Student: The target is alanine--tRNA ligase from Acinetobacter baumannii, possibly just one domain of it.
Target sequence: MIVLAGVEGDKVSLLASVASQYTANLKAGDIIKHLATELGGKGGGKPDLAQGGAPLNEKFGQVMAALPAWLEQK
Starting nanobody sequence: QVQLVESGGGLVQAGGSLRLSCAASGSTSNIDPMGWYRQAPGKQRELVAVIRSDGSTRYADSVEGRSTISSDNAKNTVYLQLSSLKPEDTAVYYCNALLVDFGRIFLMQEYWGQGTQVTVSS

In silico complex, binder last:
């Protein structure tokens, strides 16, 4: 599993990839939907590859820092 | 790049014990946590135990009281001590590590070992 978040100007770009052998319990689309929802953006995709975007806001650091704990619950 | 190598699996009688080891190599400075998962035939991969860099641990209910996760001083090797083993503990055990980097681009990357087979005979 890989999650990337890049900031360019006032925008956040999101990418997630999950190897197909692990997608039964964890889908890349679910990771991106979670992040986009928390950041006020949109995104989605396939179980093994998803992308999205959001506006940059003050929550960005907090949302990304909380991602490991969110993944442990899945 | 991170590589995880498990060892210590094998065949053991019910009631017995095994100690699994996972050595991490490569770019290991941003790894936290590390842990163990297992997958029995026909079942989904499930958490066994997790250890964080601050020493805190979490165990699955199915192994609580029968397992101990620990790390060495270098923090690049974690151990899973399994005791009072049951046939139901038969599975491939996988080491897992999470890299989190808050550099110019946020990166979170999960790494898995190849797995080590644990077989518990009745």
How does this starting design sit on the target?

Tutor: Mostly through its long CDR3 loop, which runs alongside the target's first strand. The binder's F106, M108 and E110 make backbone hydrogen bonds to the target's A5, V3 and M1, in that order. Between them, L107 touches L4 and Q109 touches I2. M108 also reaches a greasy patch of the target: M1, V3, L67, P68 and L71. L98 packs against P68, while F102 and F106 lie against M64. In CDR2, R52 and R58 both form salt bridges with the target's E72. At the framework edge, R45 and W112 rest on Y22. Binder numbers simply count along the chain, not by an antibody scheme. All of this, structures and outcomes alike, is computed rather than measured, and may be wrong.

Student: Take F106G, in CDR3. What happens when that aromatic side chain is removed?

Tutor: The mutation is predicted to diminish binding greatly, so F106 stays. F106 packs on the target's A5 and M64 and pairs with A5 through its backbone. For G106 the model finds no dependable placement, so there are no new contacts to read. A likely reason is that glycine offers no side chain to fill the space and leaves the loop more flexible.

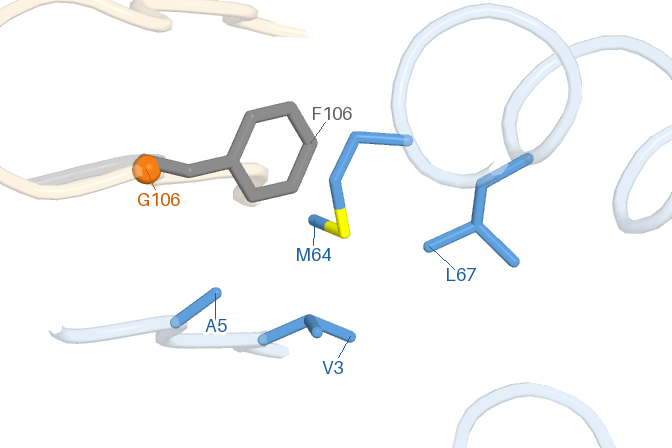
F106G in close-up, old side chain gray, new one orange, and the target's V3, A5, M64 and L67 in blue. The close-ups each come from a single predicted structure, whose polar contacts are dashed; only those that persist from model to model count as bonds in the text.

Student: Next is E110F, near the end of CDR3: an acid becomes a greasy ring.

Tutor: Computed binding goes down, and the working design keeps E110. Both residues make the backbone hydrogen bond to the target's M1 and pack on it. The listed contacts are the same, so they don't explain the loss.

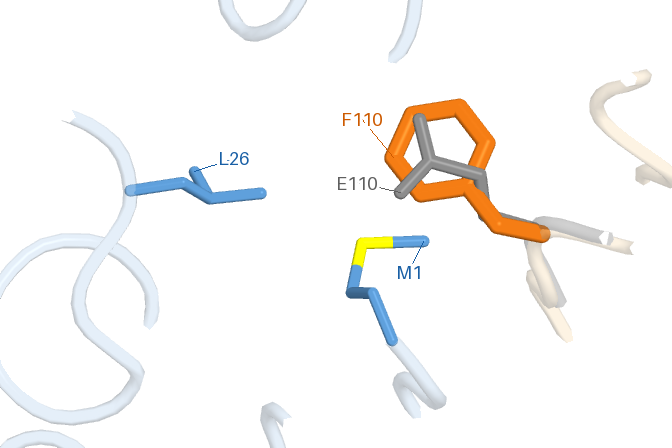
E110F in close-up, with the target's M1 and L26.

Student: What about L107P, in the middle of the CDR3 stretch beside the target's strand?

Tutor: The predicted effect is strongly negative, and L107 is kept. L107 packs on the target's L4; P107 has no pose the model trusts. Proline is rigid, and here it falls between two residues that pair with the target through their backbones, so it probably disturbs the loop's shape.

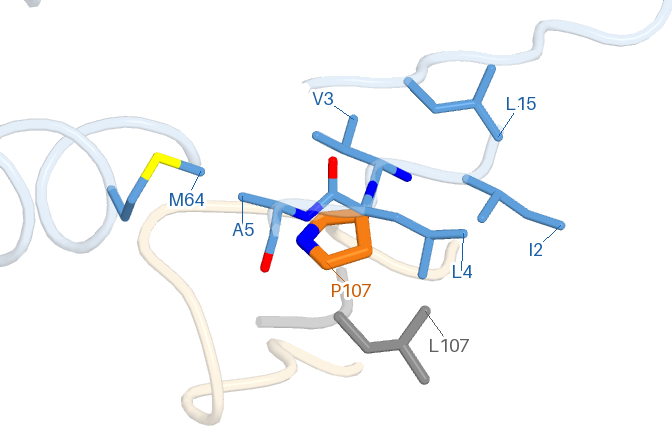
L107P laid onto the earlier design's pose, with the target's I2, V3, L4, A5, L15 and M64.

Student: Now a double candidate, M108V/Q109L. Both are neighbors in CDR3.

Tutor: Predicted binding is reduced, and neither mutation is carried forward. M108 covers the target's M1, V3, L67, P68 and L71, and Q109 touches I2. The model isn't sure where V108 and L109 sit. Valine is shorter than methionine and may cover less of the patch, but the pair can't show which mutation does the harm.

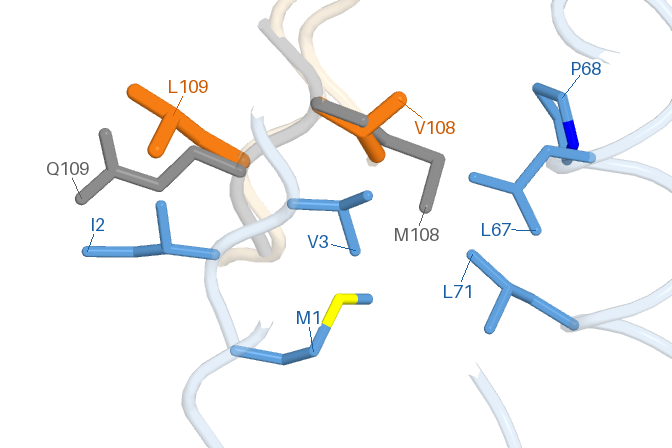
M108V/Q109L in close-up, with the target's M1, I2, V3, L67, P68 and L71.

Student: Back to position 110 with E110R, which turns a negative charge into a positive one.

Tutor: Predicted binding is stronger, and R110 joins the working design. The backbone bond to the target's M1 and the packing there remain. The new side chain adds a hydrogen bond to the backbone of K74. Elsewhere, the binder's Y37 now bonds to the backbone of E72, and R45 packs on N25. Arginine's long, polar side chain probably helps because it can reach that extra backbone partner.

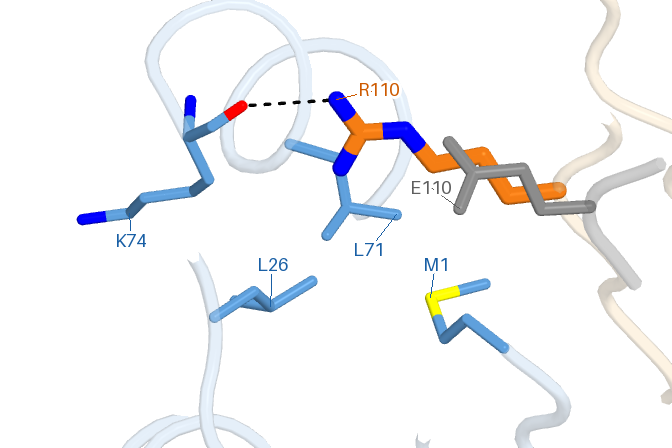
E110R in close-up, with the target's M1, L26, L71 and K74.

Student: Does M108H suit the spot that methionine holds in CDR3?

Tutor: It is predicted to weaken binding severely, so M108 remains. Methionine lies on the target's M1, V3, L67, P68 and L71, whereas H108 gets no reliable position. Histidine's small, polar ring is probably a poor match for so greasy a surface.

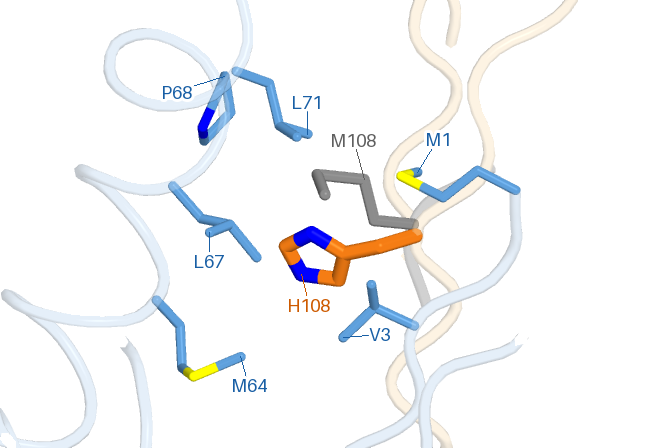
M108H laid onto the earlier design's pose, with the target's M1, V3, M64, L67, P68 and L71.

Student: Moving to CDR2, what does R52S do?

Tutor: Computed binding drops, and R52 stays. Its salt bridge with the target's E72 disappears, and S52 holds no lasting contact with the target. Serine is probably too short, and has no charge to offer E72. Other contacts shift too: Y37 and R110 lose their hydrogen bonds to the backbones of E72 and K74, while R45 moves from N25 to Y22.

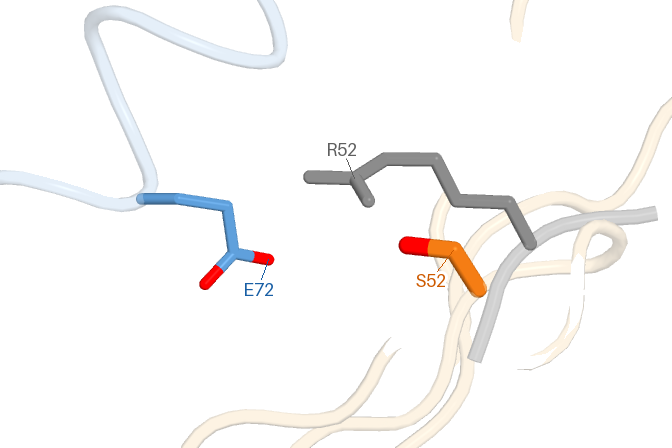
R52S in close-up, with the target's E72.

Student: And the other CDR2 arginine, in R58H?

Tutor: Predicted binding is essentially unchanged, so the mutation isn't adopted. R58 forms a salt bridge with the target's E72, while H58 only grazes Q73. On contacts alone a loss would be expected, and they don't explain why none appears.

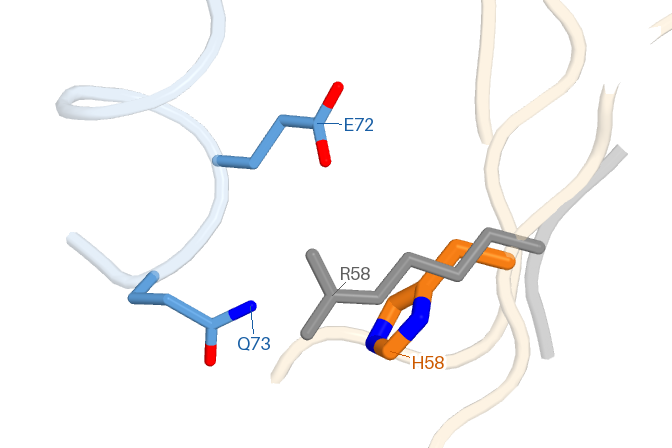
R58H in close-up, with the target's E72 and Q73.

Student: Position 108 again, this time M108Y. Is a large aromatic ring with a hydroxyl any different?

Tutor: Very different: the mutation is predicted to boost binding by a large margin, and Y108 enters the working design. It keeps the backbone bond to the target's V3 and packs on V3, M64, L67 and P68, giving up M1 and L71. Its side chain also bonds to the backbone of M64. Nearby, L98 now packs on L71 and R58 on Q73, while F106 trades A5 for F60. Tyrosine's broad ring probably covers the greasy patch well, which histidine's smaller, more polar one does not.

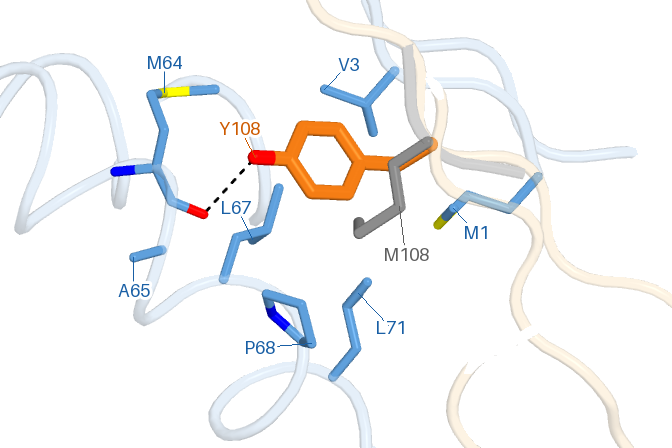
M108Y in close-up, with the target's M1, V3, M64, A65, L67, P68 and L71.

Student: Would the same residue work in CDR2, as R58Y?

Tutor: The predicted effect is negative, and R58 is retained. Arginine's salt bridge with the target's E72 is lost, along with its packing on Q73, which Y58 hardly meets. P33 packing on E72 doesn't make up for this. Histidine can carry a positive charge and tyrosine can't, which may be part of why R58H came out neutral, though the two were tried in different working designs.

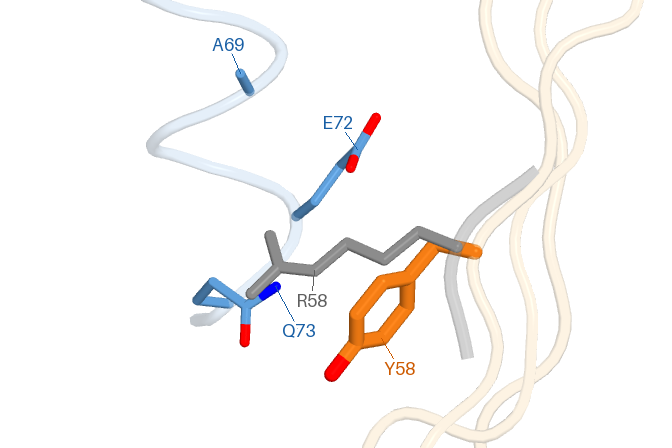
R58Y in close-up, with the target's A69, E72 and Q73.

Student: How about L98F, at the start of CDR3?

Tutor: Predicted binding is far weaker, so L98 stays. Leucine packs between the target's P68 and L71, and F98 can't be placed with confidence. Phenylalanine is just as greasy but bulkier, so there may simply be no room for it.

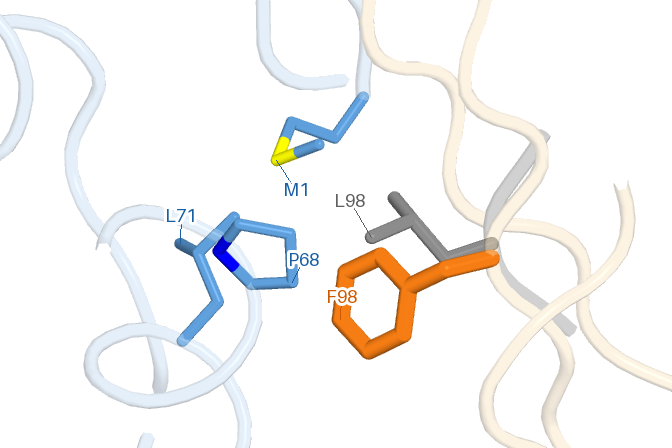
L98F in close-up, with the target's M1, P68 and L71.

Student: Then R52Y, which removes the charge in CDR2 but leaves a sizable side chain.

Tutor: Computed binding barely moves, and R52 is kept. Y52 replaces the salt bridge with a hydrogen bond to the same target residue, E72, and packs on it as well. Unlike serine, tyrosine is large enough to do both, which may be why nothing is lost overall.

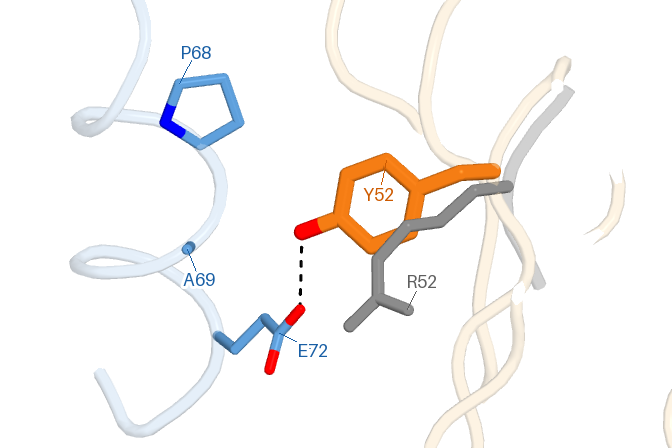
R52Y in close-up, with the target's P68, A69 and E72.

Student: Here is a pair, P33S/Y108F: one mutation in CDR1, and one removing the hydroxyl at 108.

Tutor: Predicted binding is improved, and both mutations are carried forward. F108 keeps the backbone bond to the target's V3 and the packing on V3, M64, L67 and P68, but loses the side-chain bond to the backbone of M64. P33 made only slight contact with E72, and S33 makes none that lasts. R110 also gains a bond to the backbone of L71, and F102 packs on M64. An all-greasy ring may suit this patch better, but the pair was never split, so neither mutation earns the credit.

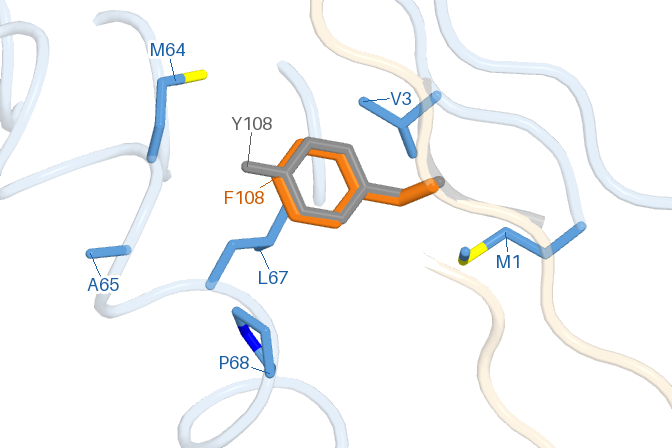
Y108F in close-up, with the target's M1, V3, M64, A65, L67 and P68.

Student: Another pair is V50Y/L107S, in CDR2 and CDR3.

Tutor: It is predicted to bind less well, and both original residues stay. Y50 packs on the target's E72 just as V50 does. S107 only skims V3 and L4, where L107 packs firmly on L4. Small, polar serine offers little to a greasy neighbor, so it is the likelier culprit, though the pair can't prove it.

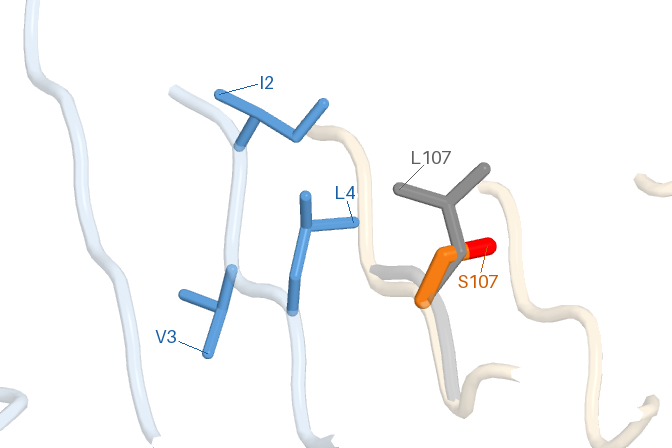
L107S in close-up, with the target's I2, V3 and L4.

Student: And F108I/Q109T, side by side in CDR3?

Tutor: Computed binding falls, so F108 and Q109 remain. I108 keeps the backbone bond to the target's V3 and the packing on L67 and P68, but no longer packs on V3 or M64. T109 does pack on I2. Isoleucine is smaller than phenylalanine and probably covers less, though Q109T could share the blame.

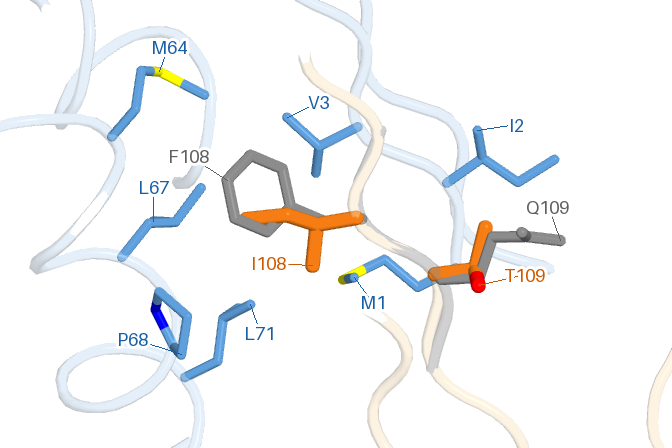
F108I/Q109T in close-up, with the target's M1, I2, V3, M64, L67, P68 and L71.

Student: What if position 98 is emptied instead, with L98G?

Tutor: Predicted binding is weaker, and L98 stays. G98 loses the packing on the target's P68 and L71. The neighbors resettle: F108 gives up V3 and M64 for M1 and L71, and F106 swaps F60 for L67. Glycine probably leaves a gap that these shifts don't repair.

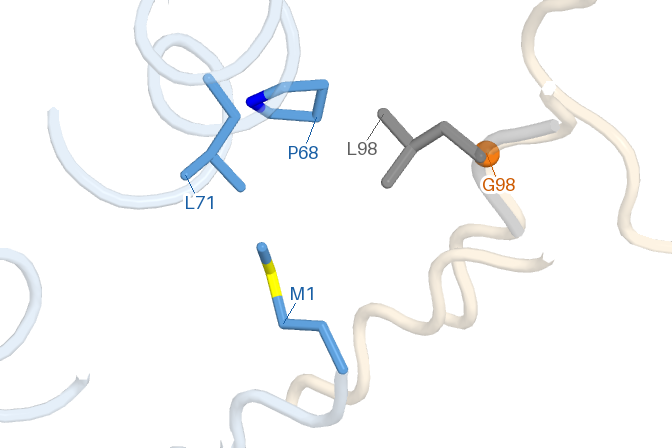
L98G in close-up, with the target's M1, P68 and L71.

Student: So which design comes out best overall?

Tutor: The one carrying P33S, M108F and E110R relative to the start, with predicted binding far stronger than the starting design's.
Final sequence: QVQLVESGGGLVQAGGSLRLSCAASGSTSNIDSMGWYRQAPGKQRELVAVIRSDGSTRYADSVEGRSTISSDNAKNTVYLQLSSLKPEDTAVYYCNALLVDFGRIFLFQRYWGQGTQVTVSS

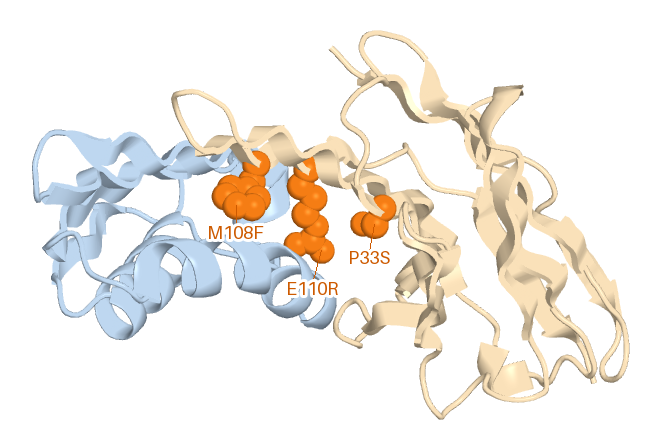
The whole final complex, target pale blue and binder pale orange, with the side chains that differ from the start as orange spheres.

Student: What does this target want from a binder, then?

Tutor: The predictions favor a CDR3 that pairs with the target's first strand and presents greasy side chains to M64, L67, P68 and L71. Position 108 favors a large aromatic: tyrosine helps greatly, and phenylalanine does better still alongside P33S. Histidine is strongly disfavored, and valine and isoleucine do poorly, though each came with a change at 109. Position 98 favors leucine, with phenylalanine apparently too big and glycine too small. Position 106 favors phenylalanine over glycine, the only alternative tried. Position 107 favors leucine; proline is the one to avoid, and serine looks poor, though it was tested only with V50Y. At 110, arginine is favored over glutamate and phenylalanine, probably for its reach to the target's backbone near the end of the chain.

In CDR2, the target's E72 calls for a partner. At 52, arginine or tyrosine serves, but serine doesn't. At 58, arginine is the safe choice: histidine is tolerated in one background, and tyrosine is worse in another. The separate effects of changes at 33, 50 and 109 remain open.